# Designing a minibinder against a Streptomyces carrier domain

The starting design is a helical minibinder of 66 residues, modelled against a largely helical face of a carrier domain-containing protein from Streptomyces. All structures and outcomes here are computed predictions, with nothing measured.

Target sequence: MTTATVNIEDLRALIAGALETEPDEVTDTAHFTDELEIDSLMLLEISTRIENAYGIPVDDVVISGVQTLAELHTFLTSRLGGEQSA

Starting design: SEEEFEEMLEEAAEAVDPGEEEAAIELGEALRRGKPDLSYFKRRLSLRNLERLIAVFMRYRRRRRQ

Folding the sequences together gives this model.
């Protein structure tokens, strides 16, 4: 039985792939811009991969409102788990 | 350098389907300036072409990384 939740390790791999670094480096609370040095190109890659995988347009929301993997995971889980209306 | 950046833009224009070359070039320029309007470009470029462009841009960035 597949739950409606997003797999945080899939998200970690997505972010690590965009950074071309180890998943270990992408901790749950590491700030995207401050600690991971994610710039506009990396954000574009991450948002594109998320939209591909989950169908959620996360471009502006991820950039402006979410700064950590934990926050991203919570945001996506909410969108997929119950409040998916566009 | 400017020459390498222009080469990247040419690769970007070649990577996308016909009719999206201008948007590809604009995105490369916006990324260099550091504040692309992602909603605008996601509307101008298909998801497939965005993936192709990201591959081009990341290759260029990897070559420039120290």
């Amino acid at each position: 039985m597949t739950t409606a939740t997003v797999n945080i390790e899939d998200l970690r791999a997505l972010i690590a792939g965009a950074l071309e670094t180890e998943p270990d480096e992408v901790t749950d609370t590491a700030h995207f811009t401050d600690e991971l040095e994610i710039d506009s190109l990396m954000l574009l890659e991450i948002s594109t991969r998320i939209e591909n995988a989950y169908g959620i347009p996360v471009d502006d929301v991820v950039i402006s409102g979410v700064q950590t993997l934990a926050e991203l995971h919570t945001f996506l889980t909410s969108r997929l788990g119950g409040e998916q209306s566009a | 350098s400017e020459e390498e950046f222009e080469e990247m833009l040419e690769e970007a224009a070649e990577a996308v389907d016909p009719g999206e070359e201008e948007a590809a070039i604009e995105l490369g320029e916006a990324l260099r300036r550091g504040k692309p309007d992602l909603s605008y470009f996601k509307r101008r470029l298909s998801l497939r072409n965005l993936e192709r462009l990201i591959a081009v841009f990341m290759r260029y960035r990897r070559r420039r990384r120290q």

At the centre of the site, the target's Leu41 and Leu44 are covered by the binder's Leu27 and Leu31 (helix 2), Leu38 (helix 3), and Ile54, Phe57 and Met58 (helix 4). A binder loop rests on target Ser40 through Gly34 and Pro36. Binder Arg61 and Arg62 form salt bridges with target Asp39 and Glu20, respectively.

Each variant is made from, and compared with, the best design so far, called the parent sequence.

## 1. Positions 50 and 57

Helix 4 receives methionine in place of Leu50 and isoleucine in place of Phe57. The leucine grazes target Leu44 and Thr48, while the phenylalanine lies against target Leu41.

The variant underperforms in silico and is set aside. It has no reliable bound pose. Isoleucine may cover Leu41 less well than a broad ring does, but either substitution could be responsible.

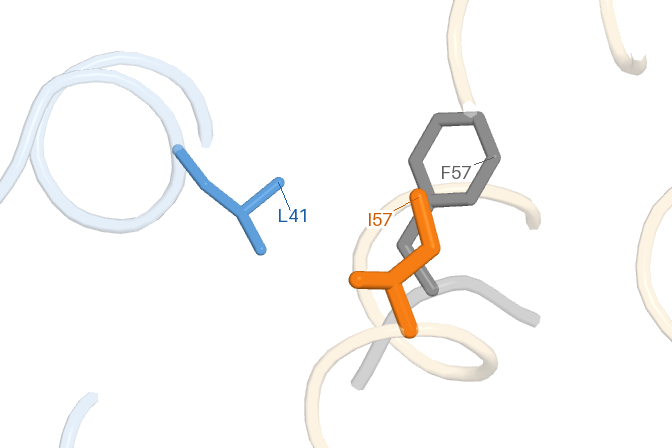
Isoleucine in place of Phe57 beside target Leu41, with the old side chain gray, the new one orange and the target blue. Here and below, any dashes link polar atoms that lie close in one sampled model; the text goes by what most predictions agree on, which may be fewer bonds.

## 2. Position 38

The only substitution is phenylalanine in place of Leu38, a helix 3 residue that touches target Leu44.

Predicted affinity rises, and this becomes the parent sequence. The ring keeps that contact and extends to target Leu43, Ser47 and Asp59, so wider coverage probably explains the gain. It comes despite binder Asp37 now lying near the like charge of target Asp60.

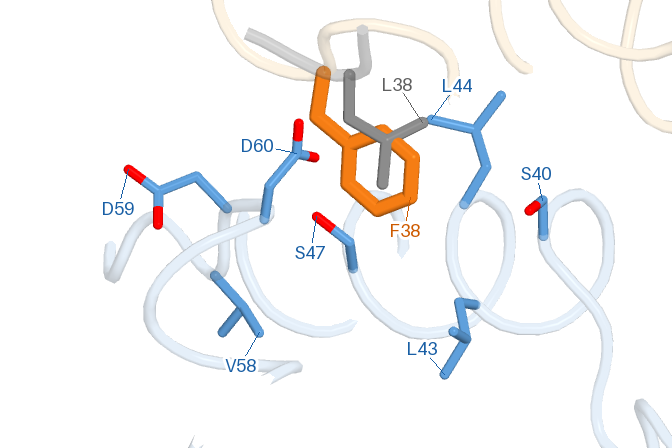
Phenylalanine in place of Leu38, with target Leu43, Leu44, Ser47 and Asp59.

## 3. Positions 35, 37, 39 and 61

This variant has serine in place of Lys35, asparagine in place of both Asp37 and Ser39, and leucine in place of Arg61. In the loop, Lys35 brushes target Ser40 and Asp37 sits near target Asp60. Ser39 of helix 3 just reaches target Asp59, and Arg61 of helix 4 lies on target Leu41 and Met42.

The combination is predicted to be very harmful, and the binder cannot be placed with confidence. Any relief of repulsion at position 37 appears to be outweighed, perhaps by removing two positive charges near an acidic target.

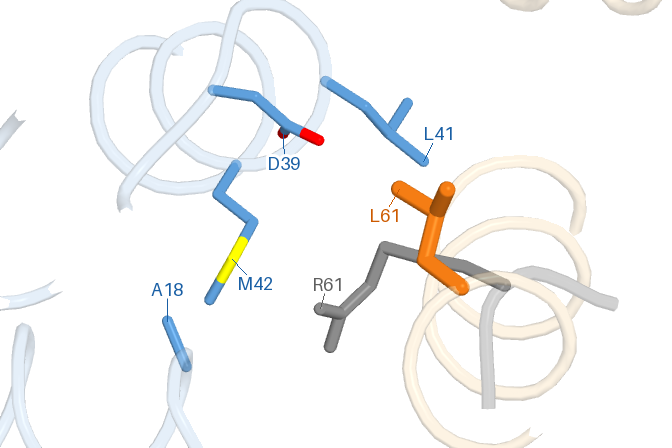
Leucine in place of Arg61, with target Ala18, Asp39, Leu41 and Met42.

## 4. Positions 27, 31, 47 and 57

Helix 2 takes valine in place of Leu27, which touches target Leu44, and phenylalanine in place of Leu31, which touches target Ser40 and Leu41. Helix 4 takes glycine in place of Leu47 and leucine in place of Phe57, whose target partners are Asn52 and Leu41, respectively.

The variant scores far below the parent sequence, with no dependable pose. Reshaping so much of the cover over the target's leucines may spoil the fit, and glycine tends to destabilize helices.

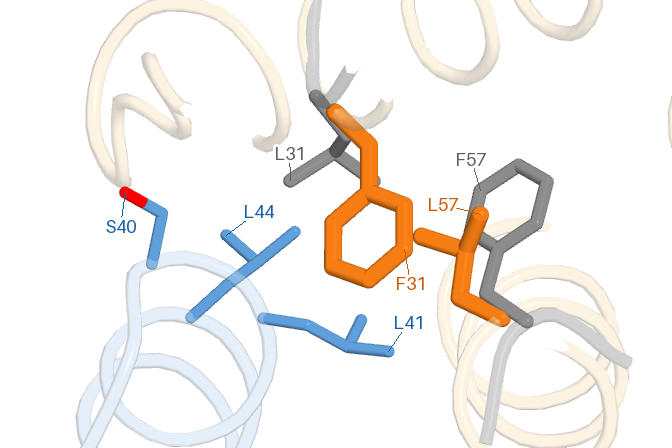
Phenylalanine in place of Leu31 and leucine in place of Phe57, overlaid on the parent's pose near target Ser40, Leu41 and Leu44.

## 5. Positions 47 and 50

Here helix 4 carries asparagine in place of Leu47 and tyrosine in place of Leu50. The first leucine rests against target Asn52, and the second skims target Thr48.

Predicted affinity falls sharply. Without a trustworthy complex, the explanation is tentative: asparagine favors helices less than leucine does, and tyrosine may be too bulky beside Thr48.

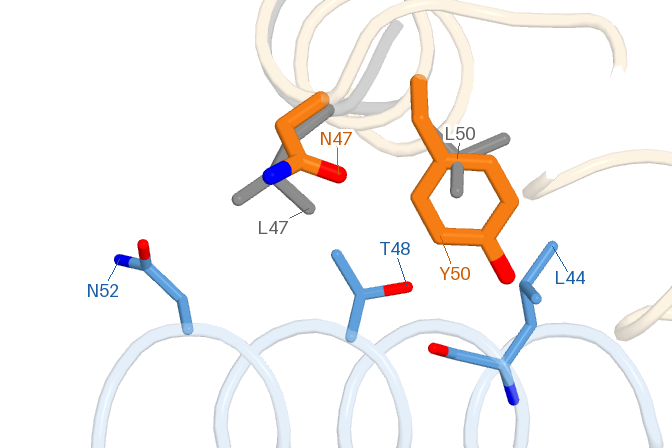
Asparagine in place of Leu47 and tyrosine in place of Leu50, overlaid on the parent's pose near target Leu44, Thr48 and Asn52.

## 6. Positions 33, 38, 47 and 60

The substitutions are aspartate in place of Arg33 (helix 2), tyrosine in place of Phe38, lysine in place of Leu47 and arginine in place of Tyr60 (helix 4). Arg33 and Tyr60 make no consistent target contact. Phe38 meets target Leu43, Leu44, Ser47 and Asp59, and Leu47 meets target Asn52.

This set scores below the parent sequence, and its placement is uncertain. Burying a tyrosine hydroxyl near leucines could be costly, although the other substitutions may also contribute.

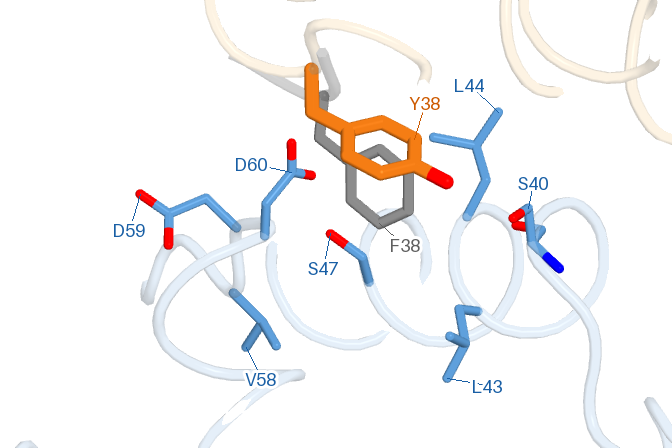
Tyrosine in place of Phe38, overlaid on the parent's pose near target Leu43, Leu44, Ser47 and Asp59.

## 7. Positions 38 and 58

Leucine returns in place of Phe38, and helix 4 takes lysine in place of Met58. The phenylalanine covers the patch around target Leu44, and the methionine touches target Leu41.

The pair outperforms the parent sequence in silico and is carried forward. Lys58 forms salt bridges with target Glu20 and Glu45 and a hydrogen bond to the backbone of target Gly17. Leu38 touches only target Leu44, and binder Arg61 loses contact with target Met42.

This variant differs from the starting design only at position 58, so lysine accounts for the advantage over the start. Its positive charge probably suits the space between the two glutamates.

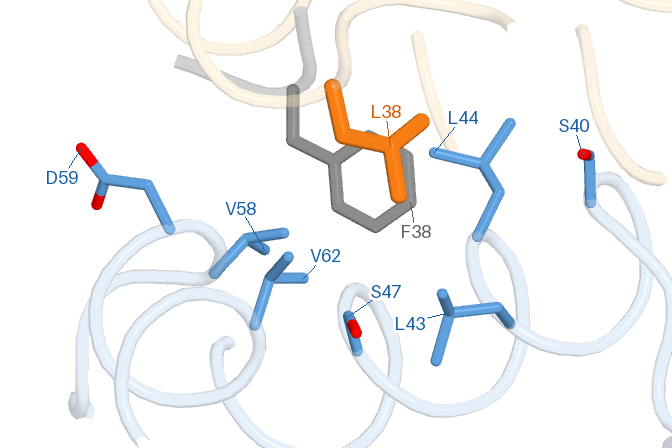
Leucine in place of Phe38, with target Leu43, Leu44, Ser47 and Asp59.

## 8. Positions 42 and 50

This variant puts glutamate in place of Lys42 and asparagine in place of Leu50. From helix 3, Lys42 pairs with target Glu51 and touches target Val58. Leu50 lightly contacts target Leu44 and Thr48.

A large fall in predicted affinity follows, and no convincing pose emerges. Glutamate would plausibly be repelled by target Glu51, while asparagine offers little nonpolar surface to Leu44.

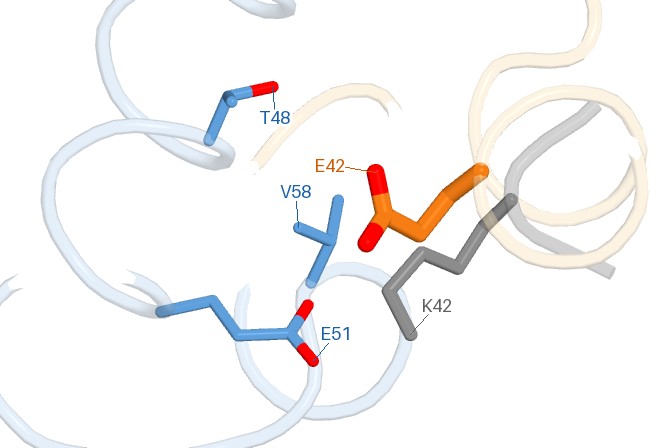
Glutamate in place of Lys42, overlaid on the parent's pose near target Thr48, Glu51 and Val58.

## 9. Positions 47 and 54

Helix 4 receives lysine in place of Leu47 and asparagine in place of Ile54. Leu47 now rests on target Glu51, and Ile54 sits among target Leu44, Glu45 and Thr48.

The variant underperforms by a wide margin in silico and cannot be reliably positioned. A polar amide at the central position 54 is a likely cause, though it is not tested alone.

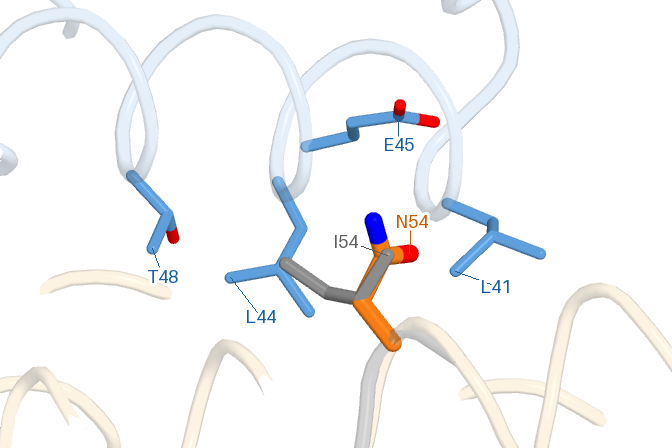
Asparagine in place of Ile54, overlaid on the parent's pose near target Leu41, Leu44, Glu45 and Thr48.

## 10. Position 58

The binder has arginine in place of Lys58, the residue that engages target Glu20, Glu45 and the Gly17 backbone.

The substitution is predicted to be harmless, scoring about level with the parent sequence, which keeps its lysine. Arginine retains the salt bridges without the Gly17 hydrogen bond, and binder Leu38 gains a backbone hydrogen bond to target Asp60. A long, positively charged side chain seems to be what matters.

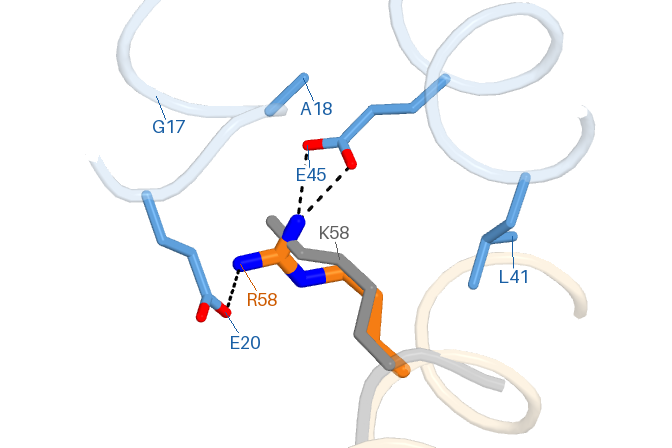
Arginine in place of Lys58, with target Gly17, Glu20 and Glu45.

## 11. Positions 38, 47, 54 and 58

This variant combines tyrosine in place of Leu38, glutamate in place of Leu47, valine in place of Ile54 and methionine in place of Lys58. Leu38 touches target Leu44, and Leu47 touches target Glu51. Ile54 contacts target Leu44, Glu45 and Thr48, while Lys58 bridges target Glu20 and Glu45.

Together they are predicted to be very harmful, and no credible complex results. Methionine cannot form salt bridges, glutamate would face another acid, and valine fills less space, so several costs may add up.

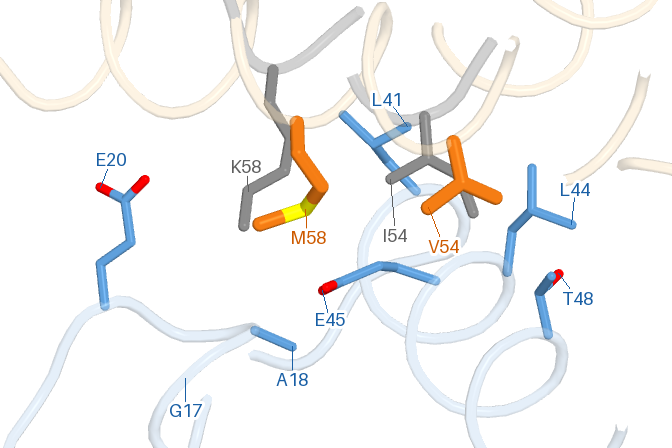
Methionine in place of Lys58 and valine in place of Ile54, with target Glu20, Leu44, Glu45 and Thr48.

## 12. Positions 36 and 37

The loop before helix 3 takes valine in place of Pro36 and asparagine in place of Asp37. The proline lies on target Ser40, and the aspartate has no stable target partner.

The variant scores above the parent sequence and replaces it. Val36 keeps the Ser40 contact, and Asn37 grazes target Asp60. Binder Leu38 now reaches target Asp59, and both Leu38 and Ser39 make backbone hydrogen bonds to target Asp60. Removing a rigid proline and a negative charge may let this segment settle against the acidic surface, though their contributions cannot be separated.

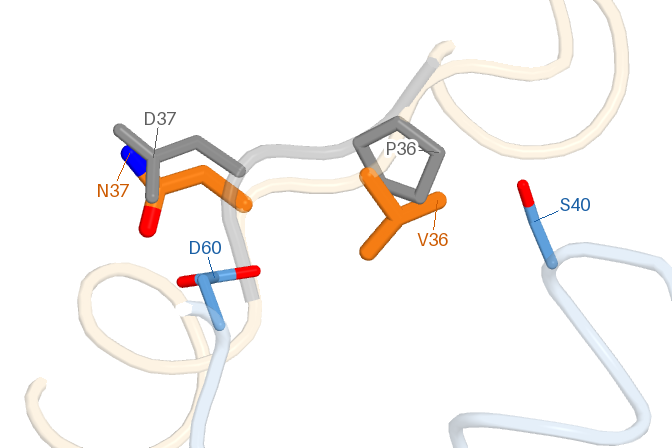
Valine in place of Pro36 and asparagine in place of Asp37, with target Ser40 and Asp60.

## 13. Positions 4, 42, 50 and 64

The substitutions are aspartate in place of Glu4, glutamine in place of Lys42, methionine in place of Leu50 and alanine in place of Arg64. Glu4 (helix 1) and Arg64 (helix 4) have no lasting target contact. Lys42 hydrogen bonds to target Ser47 and the Val58 backbone and pairs with target Glu51. Leu50 only skims target Leu44 and Thr48.

The set is predicted to be helpful, and all four are carried forward. Met50 rests more fully on Leu44 and Thr48, Gln42 keeps just the Val58 backbone bond, and Asp4 and Ala64 remain without partners. Closer packing by the flexible methionine is a plausible but unproven reason. The same substitution appears in variant 1, where losing Phe57 may mask a benefit.

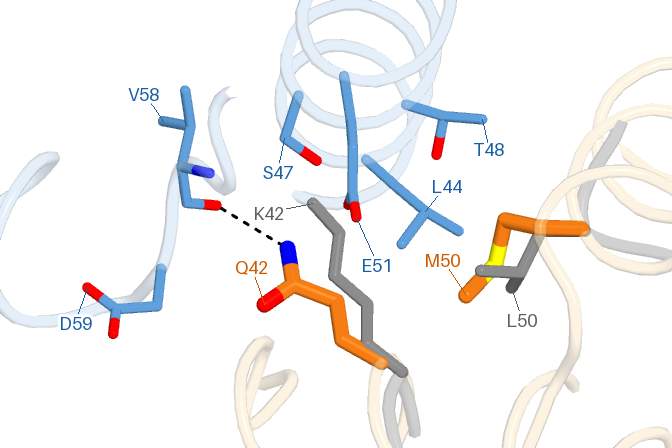
Glutamine in place of Lys42 and methionine in place of Leu50, with target Leu44, Ser47, Thr48, Glu51 and Val58.

## 14. Positions 47 and 58

Helix 4 carries lysine in place of Leu47, which lies against target Glu51, and methionine in place of Lys58, which engages target Gly17, Glu20 and Glu45.

Predicted affinity drops steeply. Lys47 forms a salt bridge with target Glu51, but Met58 touches only target Leu41. Binder Ser39 also loses its bonds to target Asp60, and Met50 leaves target Thr48. The new charge pair apparently cannot make up for these losses, which suggests that a lysine's location matters even when net charge is unchanged.

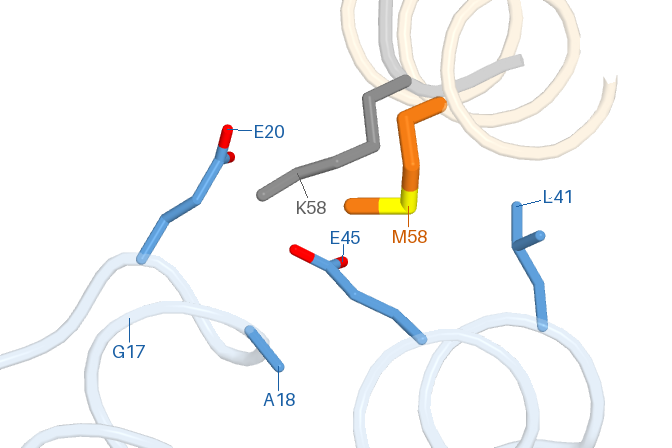
Methionine in place of Lys58, with target Gly17, Glu20, Leu41 and Glu45.

## 15. Positions 42 and 47

This variant has asparagine in place of Gln42 and valine in place of Leu47. The glutamine bonds to the backbone of target Val58, and the leucine contacts target Glu51.

It scores far below the parent sequence. Asn42 touches Val58 without the hydrogen bond, and Val47 meets target Glu51 and Asn52. Binder Ser39 gains a bond to target Asp59, but both it and Leu38 lose their backbone bonds to target Asp60. The shorter side chains may shift how helix 3 sits.

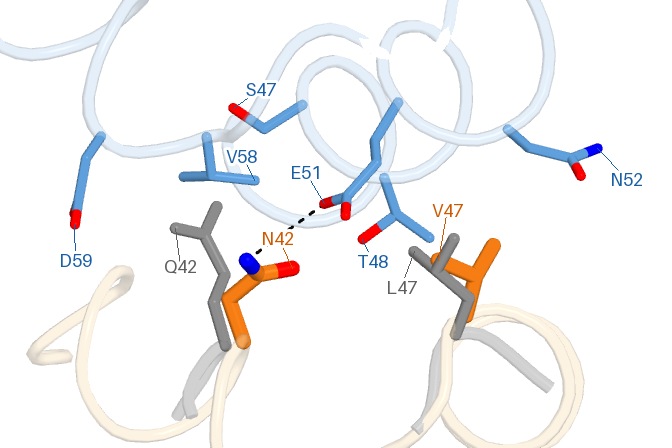
Valine in place of Leu47 and asparagine in place of Gln42, with target Glu51, Asn52 and Val58.

## 16. Position 58

The single substitution is alanine in place of Lys58, whose target partners are Gly17, Glu20 and Glu45.

The change is predicted to be harmful. Alanine reaches none of those partners and only brushes target Leu41. With nothing else altered, this supports the inference that the lysine's charged interactions contribute to predicted affinity.

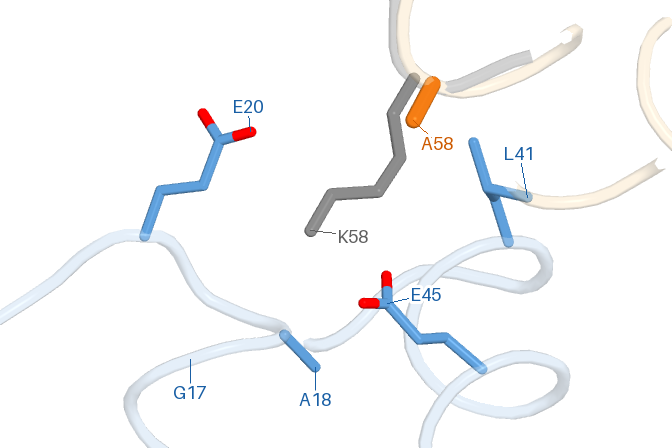
Alanine in place of Lys58, with target Gly17, Glu20, Leu41 and Glu45.

## 17. Positions 38 and 42

Helix 3 takes tyrosine in place of Leu38 and alanine in place of Gln42. Leu38 contacts target Leu44, Asp59 and Asp60, with a backbone bond to Asp60, and Gln42 bonds to target Val58.

The variant underperforms in silico. Tyr38 lies against target Leu43, Leu44 and Val62 and bonds to the backbone of target Ser40, while Ala42 has no regular partner. Binder Gly34 and Val36 lose Ser40, and Ser39 trades its backbone bond to target Asp60 for a bond to Asp59. Tyrosine may gain its contacts by displacing the loop, although losing the glutamine could also explain the result.

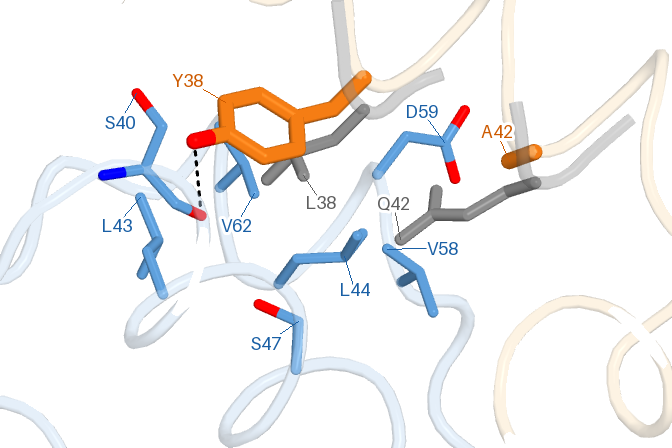
Tyrosine in place of Leu38 and alanine in place of Gln42, with target Ser40, Leu43, Leu44, Val58 and Val62.

## The resulting design

Variant 13 is the best overall, with predicted affinity far above that of the start and a confidently modelled interface. It carries Asp4, Val36, Asn37, Gln42, Met50, Lys58 and Ala64.

Final sequence: SEEDFEEMLEEAAEAVDPGEEEAAIELGEALRRGKVNLSYFQRRLSLRNMERLIAVFKRYRRRARQ

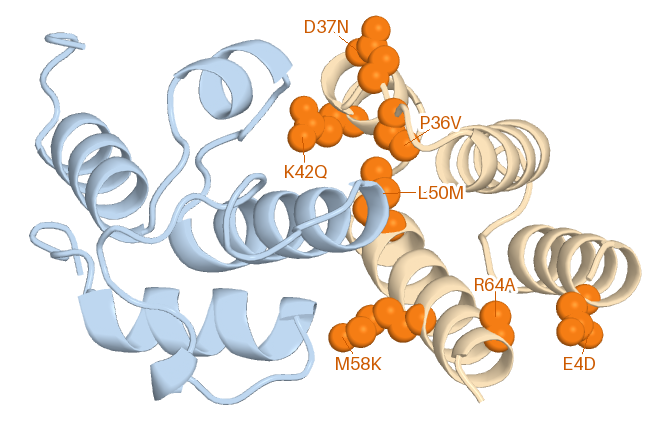
The whole final complex, with the target pale blue, the binder pale orange and side chains that differ from the start as orange spheres.

## What this target wants from a binder

The predictions favor a nonpolar cover over target Leu41 and Leu44, supplied by binder Leu27, Leu31, Leu38, Met50, Ile54 and Phe57. Phenylalanine also suits position 38 in the starting background. Beside this patch they favor long, positive side chains: lysine or arginine at binder position 58 for target Glu20 and Glu45, with Arg61 and Arg62 pairing with target Asp39 and Glu20. Along target Val58 to Asp60, they favor hydrogen bonds from binder Gln42, Ser39 and the Leu38 backbone, next to a loop bearing valine and neutral asparagine at positions 36 and 37.

The clearest thing to avoid is removing the positive charge at binder position 58. The predictions also disfavor variants with smaller or polar residues at 54, aliphatic residues at 57, tyrosine at 38, acidic or short residues at 42, or a replacement for Leu47. Those warnings are less certain, because each rests on substitutions made in combination.